Side-chain changes in an antibody Fv against an SMI1/KNR4 family protein

The target was an SMI1/KNR4 family protein from Bacillota, or possibly one domain of it, with this sequence: MTYTEYLSKIKDSNINLERLNIVIGRKTNVPYSKGCYQENDIWYFYDVNERQDLVITKTGTEDEIFGYLYLITRALLKQYRS

The site was mostly helical and lay largely toward the C-terminal end. The binder was an antibody Fv that started as: VH: QVQLQESGPGLVKPSETLSLTCTVSGFTSDDDLWHWVRQAPGKGLEWLGVIDNAGGTDYNTPFTSRLTISVDTSKNQFSLKLSSVTAADTAVYYCARETKDDDYHWGQGTLVTVSS VL: EIVLTQSPDFQSVTPKEKVTITCRASQSVGNRLHWYQQKPDQSPKLLIKHANTLQSGIPSRFSGSGSGTDFTLTINSLEAEDAATYYCQQDYTFPTTFGQGTKLEIK

Co-folded model of the target and the binder:
Amino acid sequence: MTYTEYLSKIKDSNINLERLNIVIGRKTNVPYSKGCYQENDIWYFYDVNERQDLVITKTGTEDEIFGYLYLITRALLKQYRS
Amino acid sequence: QVQLQESGPGLVKPSETLSLTCTVSGFTSDDDLWHWVRQAPGKGLEWLGVIDNAGGTDYNTPFTSRLTISVDTSKNQFSLKLSSVTAADTAVYYCARETKDDDYHWGQGTLVTVSS
Amino acid sequence: EIVLTQSPDFQSVTPKEKVTITCRASQSVGNRLHWYQQKPDQSPKLLIKHANTLQSGIPSRFSGSGSGTDFTLTINSLEAEDAATYYCQQDYTFPTTFGQGTKLEIK
Repeated sequence: MTYTEYLSKIKDSNINLERLNIVIGRKTNVPYSKGCYQENDIWYFYDVNERQDLVITKTGTEDEIFGYLYLITRALLKQYRS
Repeated sequence: QVQLQESGPGLVKPSETLSLTCTVSGFTSDDDLWHWVRQAPGKGLEWLGVIDNAGGTDYNTPFTSRLTISVDTSKNQFSLKLSSVTAADTAVYYCARETKDDDYHWGQGTLVTVSS
Repeated sequence: EIVLTQSPDFQSVTPKEKVTITCRASQSVGNRLHWYQQKPDQSPKLLIKHANTLQSGIPSRFSGSGSGTDFTLTINSLEAEDAATYYCQQDYTFPTTFGQGTKLEIK
């Protein structure tokens, strides 16, 4: 899944990324955030813990990281709605 | 409606790669998730991992170094490869579909025995 | 990882008695707790979805309750065909996990 395809699915499903604490394209240290960013043509997925540490938990291509981000987005949406 | 069927060799030698295919028939959705779950004889259910139709995967921690799950949407198939198997990998292997509405559809299961 | 602990591991039960099986999660799963029945040489069969939603075709003697961390599967008036192993499952977060199972036998 590309970045553009991910954004299209989010738009079509009317998902609010800010309410899910999802950040795309930059780092953050807001606790409990999940996000991804690109450096040197490599994408990084991260979690921010309660101590504001940014922890890289997955690395890969655009397709790999946005595919994973979509799995995580759906999981967070289930949690938010339950 | 939706039917899942596991297929692959029933016997695998130690240190080799276990390879299974789940063939899916019937109506599916782009939002479906595809799981592999196994059960050793007389034991409980163990989740191995999941794949979406875009190839996004998540694996259970003990299997991250040995497990590969893949999807072939042109054949309506998803597959499992588990490398470096031992007798501890002897189990019934199930594929399962998770729908957007949180329904789970299970295959019949296939026994894989790891033995010399 | 969310650990699901079932109780009891095994129970021998007289027909027509009420059976209670519990599942305790190591952290909250909201209502995302499902119950399965598995008979020998069969796939797991979904009984109850979302803690308390009885699935189509499942007898009304089965019910579920709970939320958060403590969940219960109840069988009112056990029948011989209910001899099976029962599993709870959470899909609140990855990895999806199962309880260790509860085996019911008929006395």

Nothing was measured at the bench, so every structure and outcome here is a computed prediction. Binder residues are marked heavy or light, and numbering runs sequentially along each chain. Each candidate was built on, and compared with, the best design so far, called the template.

The first candidate was heavy A54S in CDR-H2, where alanine rested against target M1. Variant and template were predicted to bind about equally, so alanine stayed. Serine kept the same contact, suggesting that either small side chain fitted. Elsewhere, target K78 switched its salt bridge from heavy D102 to light D91.

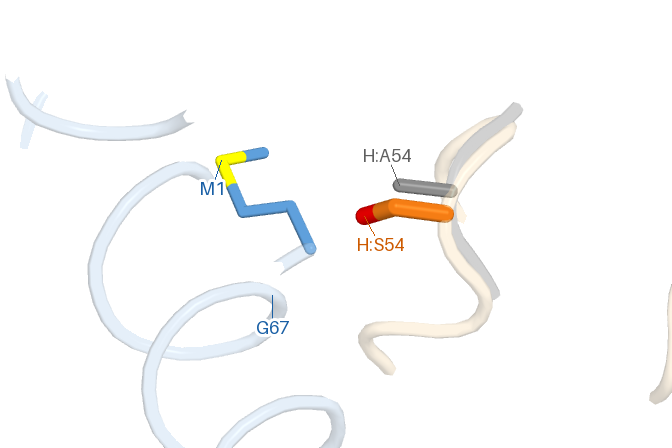
Heavy A54S near target M1 and G67, with the old side chain gray, the new one orange and target residues blue. Here and below, any dashes link polar atoms that lie close in one sampled model; the text goes by what most predictions agree on, which may be fewer bonds.

Light G30E replaced a CDR-L1 glycine that only grazed target S82. The variant was predicted to engage the target less strongly than the template, and was dropped. Glutamate lay against target S82 and hydrogen-bonded to it, and target K78 made the same switch of partners. These contacts did not explain the loss, though the loop may have needed glycine's backbone freedom.

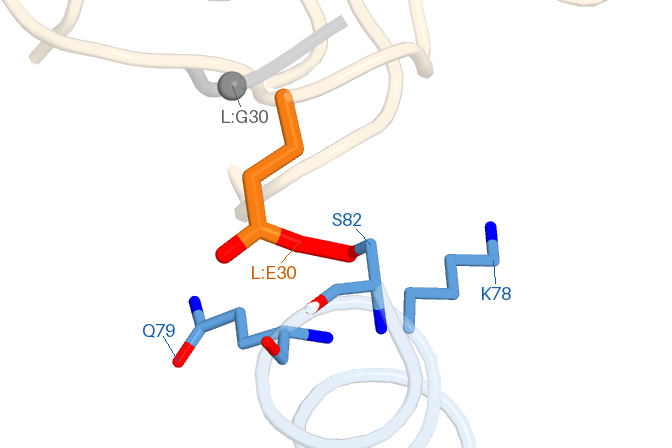
Light G30E with target K78, Q79 and S82.

Heavy T57A shortened a CDR-H2 threonine that brushed target K58, Y68 and L71. Relative to the template, it was predicted to bind better, and it was carried forward. Alanine brushed the same residues, while light T93 gained a hydrogen bond to target Q79. Since the local contacts were unchanged, the benefit may have been indirect, perhaps through how the Fv sat on the helix.

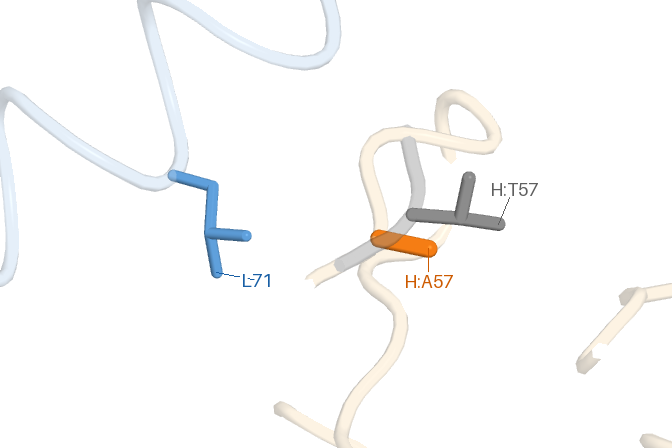
Heavy T57A beside target L71.

Heavy A57I then put a larger, branched side chain in place of that loosely contacting alanine. Its predicted performance was on par with the template, which kept alanine. Isoleucine also just skimmed target K58, Y68 and L71. The extra bulk bought no packing, and its tolerance argued against size alone as threonine's drawback.

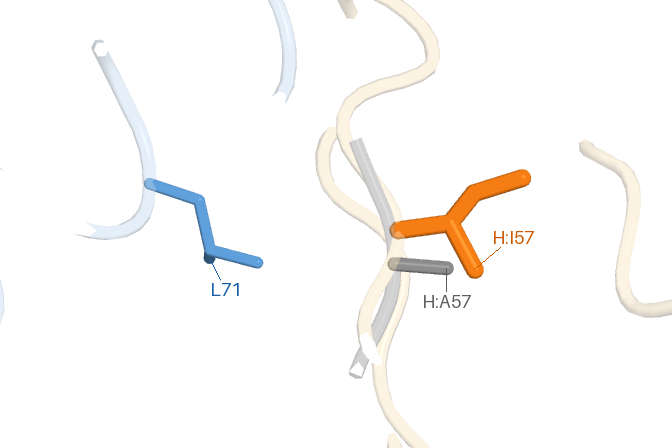
Heavy A57I beside target L71.

The next candidate paired heavy D102A in CDR-H3 with light T93L in CDR-L3. The aspartate made only marginal contact with target K78, while the threonine hydrogen-bonded to target Q79. With both changes, the modelled complex weakened greatly, and neither was kept. Alanine had no stable contact, and leucine, whose side chain cannot hydrogen-bond, merely grazed target Q79. That lost bond was a plausible cause, but the two changes were not tested separately.

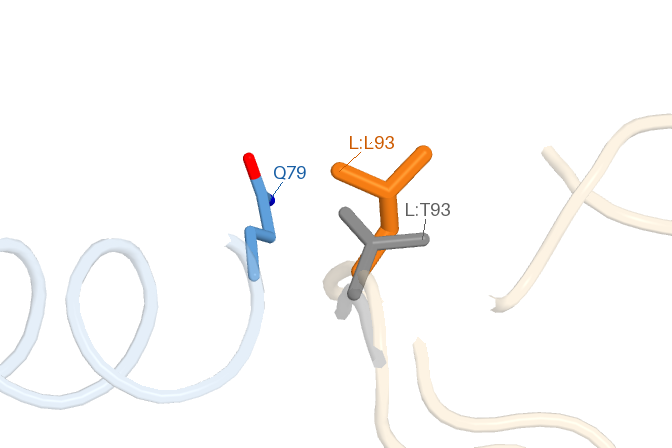
Light T93L beside target Q79.

Light Y92A removed the ring of a CDR-L3 tyrosine that lay against target Q79 and made a backbone hydrogen bond to it. Predicted affinity fell far below the template's, so tyrosine stayed. Alanine scarcely reached target A75 and Q79. Light T93 also lost its bond to target Q79, and light R32 its packing against target S82, suggesting that the ring held this whole patch in position.

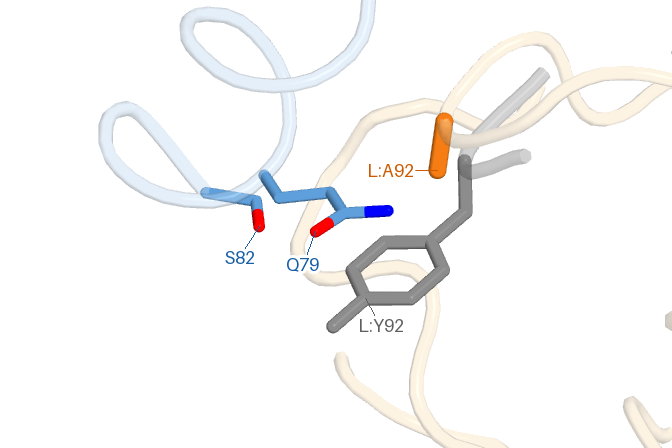
Light Y92A with target Q79 and S82.

Heavy G56E added a charged side chain in CDR-H2, where glycine lightly touched target G67, Y68 and L71. Set against the template, the variant was computed to bind far more weakly, and was discarded. No reliable bound arrangement emerged, so there were no new contacts to read. Possibly the loop passed too close to the helix to fit a side chain, or needed a conformation that favors glycine.

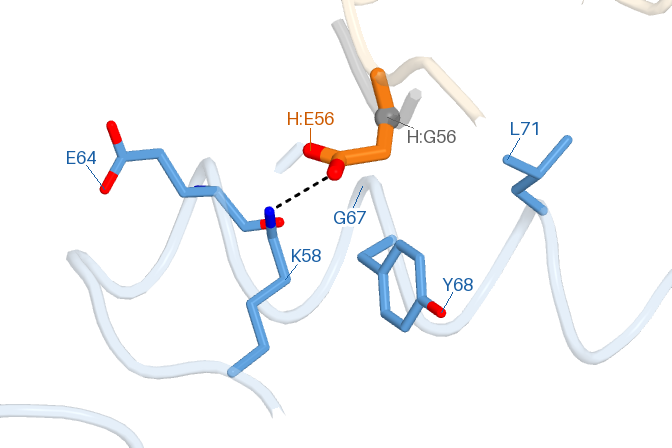
Heavy G56E with target K58, E64, G67, Y68 and L71.

Heavy L33Q in CDR-H1 came together with light T96Y in CDR-L3. The leucine sat against target L71 and R74, while the threonine had no lasting target contact. This variant was predicted to engage the target more strongly, and became the template. Glutamine kept the packing against target R74 but not L71, and tyrosine hydrogen-bonded to target K78. Its longer reach may have helped, though this candidate alone could not divide the credit.

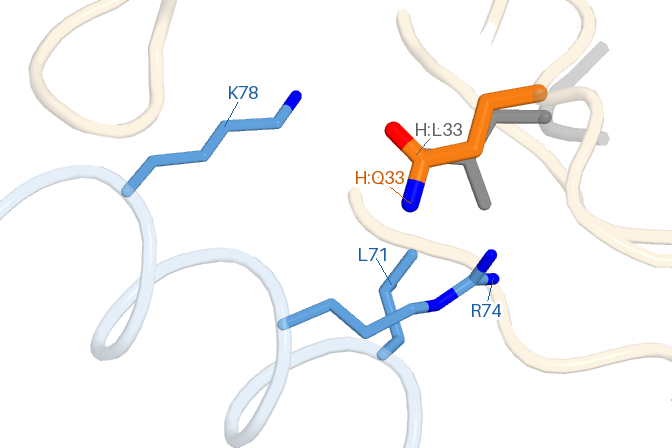
Heavy L33Q with target L71, R74 and K78.

Heavy D52N neutralized a CDR-H2 aspartate that formed a salt bridge with target R74. Relative to the template, it was expected to bind better, and it was adopted. Asparagine hydrogen-bonded to the backbone of target G67 instead, and light D91 gained a salt bridge with target K78. An amide can donate a hydrogen bond to a backbone carbonyl, which a carboxylate cannot, and that probably suited a position so near the helix.

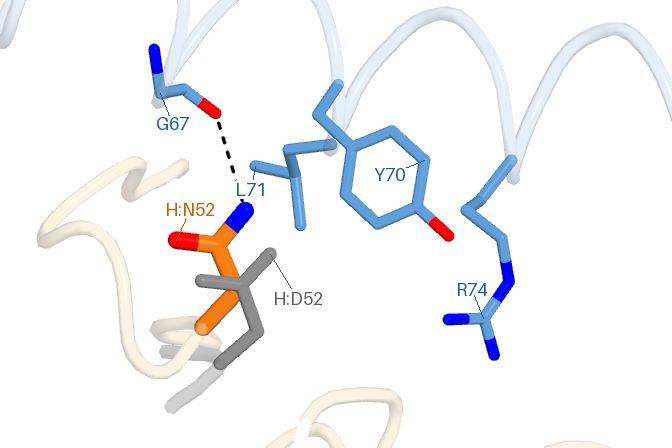
Heavy D52N with target G67, Y70, L71 and R74.

Heavy K100W replaced a CDR-H3 lysine that hydrogen-bonded to target S13. The variant performed on par with the template in the prediction, so lysine remained. Tryptophan lay across target S13, R74 and L77, and target R74 gained a salt bridge with heavy E98 and a backbone hydrogen bond with heavy T99. The added contacts may only have offset the lost bond and the cost of fitting a large ring.

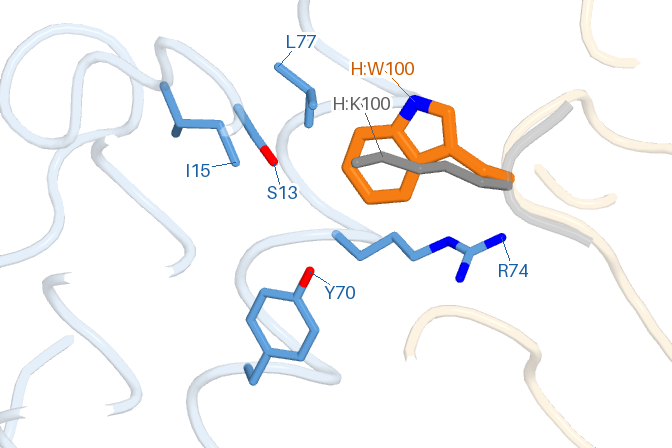
Heavy K100W with target S13, I15, Y70, R74 and L77.

Heavy G56I was combined with light R32W in CDR-L1. The glycine skimmed target G67, Y68 and L71, and the arginine leaned on target K78 and S82 despite sharing the lysine's charge. Owing to the pair, the modelled complex weakened sharply, and the template stood.

Isoleucine pressed against target E64, G67 and Y68, while tryptophan lay on target K78 and hydrogen-bonded to its backbone. That lysine also gained bonds with heavy D102 and light D91. However, heavy A54 came off target M1, and light Y92 lost its bond to target Q79 and its packing on S82. Bulk at heavy 56 may have shifted the Fv, although the tryptophan could have contributed.

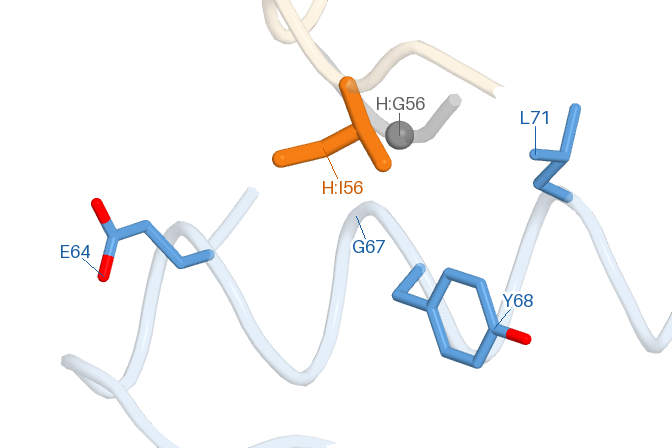
Heavy G56I with target E64, G67, Y68 and L71.

Heavy D30S and heavy D31E changed neighbors in CDR-H1. The first aspartate hardly touched target K9, while the second had a salt bridge with it, a hydrogen bond to target Y70 and a backbone hydrogen bond to target R74. Computed affinity was about the same as the template's, and neither change was retained. Serine stayed peripheral. Glutamate preserved the old bonds, adding a salt bridge with target R74 and packing against Y70, so either acid seemed long enough for the job.

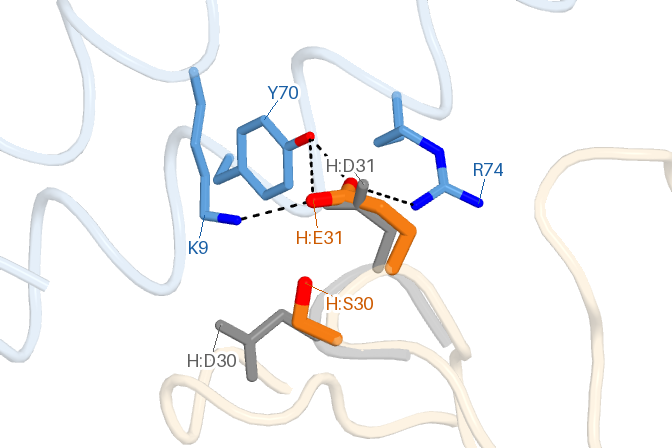
Heavy D31E and D30S with target K9, Y70 and R74.

Heavy V50Y and heavy G56F put two aromatic rings into CDR-H2, where valine rested on target L71 and glycine brushed target G67, Y68 and L71. Next to the template, the variant was predicted to bind far more weakly, and was set aside. Tyrosine still met target L71, as heavy N52 now did, and phenylalanine lay against target E64, G67 and Y68. Heavy A54 lost its packing on target M1, and light F94 its packing on target L71. Crowding at heavy 56 again fitted the result, with the tyrosine's share unknown.

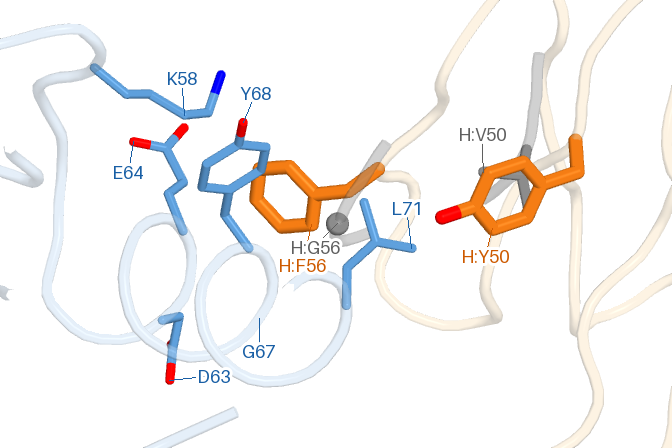
Heavy G56F and V50Y with target K58, D63, E64, G67, Y68 and L71.

Heavy Q33L restored the starting leucine where glutamine by now only grazed target L71, R74 and K78. The variant was predicted to engage the target about as strongly as the template, which kept glutamine. Leucine settled against target L71, heavy D31 gained a salt bridge with target R74, and light Y92 lost its packing on target S82. The tie suggested that light T96Y had supplied the earlier paired gain, although heavy D52N had since altered the background.

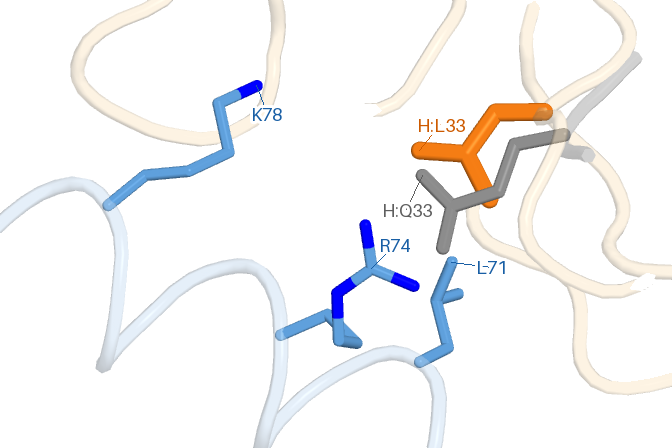
Heavy Q33L with target L71, R74 and K78.

Light Y96F removed the hydroxyl from the tyrosine that hydrogen-bonded to target K78. Its modelled performance matched the template's, and tyrosine stayed. Phenylalanine made only faint contact with the lysine. The hydrogen bond therefore looked dispensable, and any advantage over threonine more likely came from the ring filling space or supporting nearby loops.

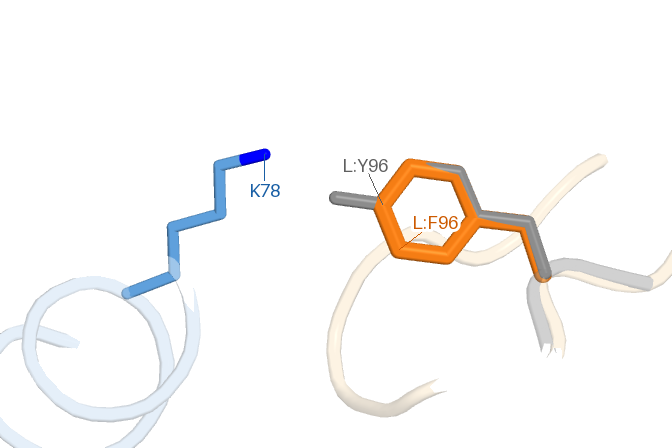
Light Y96F beside target K78.

Light D91W replaced the CDR-L3 aspartate that formed a salt bridge with target K78. With this change the complex was predicted to weaken, and it was not taken up. Tryptophan packed against the lysine, while light R32 left its packing on target K78 and S82 to rest on Q79 and bond to the K78 backbone. Heavy D102 gained a salt bridge with target R81. Either the lost charge or the ring's displacement of light R32 could have been responsible.

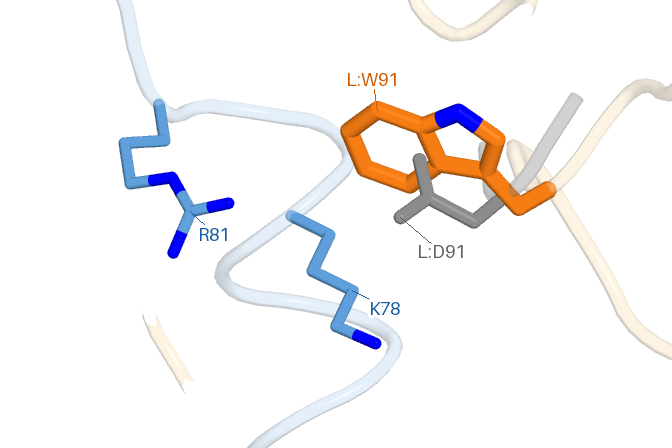
Light D91W with target K78 and R81.

Light D91R reversed the charge of that same partner of target K78. Predicted affinity seemed about equal to the template's, so aspartate remained. Arginine made no persistent target contact, light Y96 lost its bond to target K78, and light Y92 its packing on target S82. New salt bridges from heavy D102 to target K78 and heavy D31 to target R74 may have compensated. Tryptophan's penalty thus looked more like a matter of rigid bulk than of lost charge.

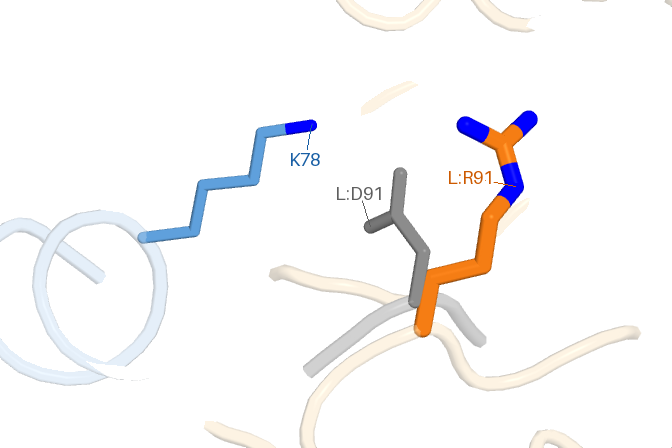
Light D91R beside target K78.

The best design overall carried heavy L33Q, D52N and T57A with light T96Y. It was predicted to bind far better than the start, with a confidently modelled interface, and its sequence was: VH: QVQLQESGPGLVKPSETLSLTCTVSGFTSDDDQWHWVRQAPGKGLEWLGVINNAGGADYNTPFTSRLTISVDTSKNQFSLKLSSVTAADTAVYYCARETKDDDYHWGQGTLVTVSS VL: EIVLTQSPDFQSVTPKEKVTITCRASQSVGNRLHWYQQKPDQSPKLLIKHANTLQSGIPSRFSGSGSGTDFTLTINSLEAEDAATYYCQQDYTFPYTFGQGTKLEIK

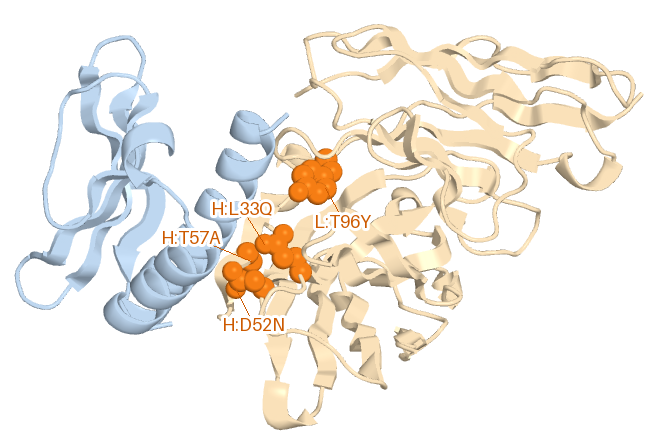
The final complex, with the target pale blue, the binder pale orange and side chains that differ from the start as orange spheres.

The predictions favored a binder that followed the target helix closely from G67 to Q79. At one end, that meant glycine at heavy 56, an amide over an acid at heavy 52, and alanine or isoleucine over threonine at heavy 57, with hydrophobic heavy V50 and light F94 covering target L71. At the other, it meant the ring of light Y92 against target Q79, probably helped by a hydrogen-bonding residue at light 93. In between, an acid at heavy 31 met target K9 and Y70, while target K78 had acidic partners in heavy E98 and light D91, the latter replaceable, and an aromatic ring nearby at light 96.

The changes to avoid, by the same predictions, were replacing glycine at heavy 56, stripping the ring from light 92, and placing glutamate at light 30 or tryptophan at light 91. Larger side chains often added contacts without improving predicted binding, so preserving the close fit along the helix appeared to matter more.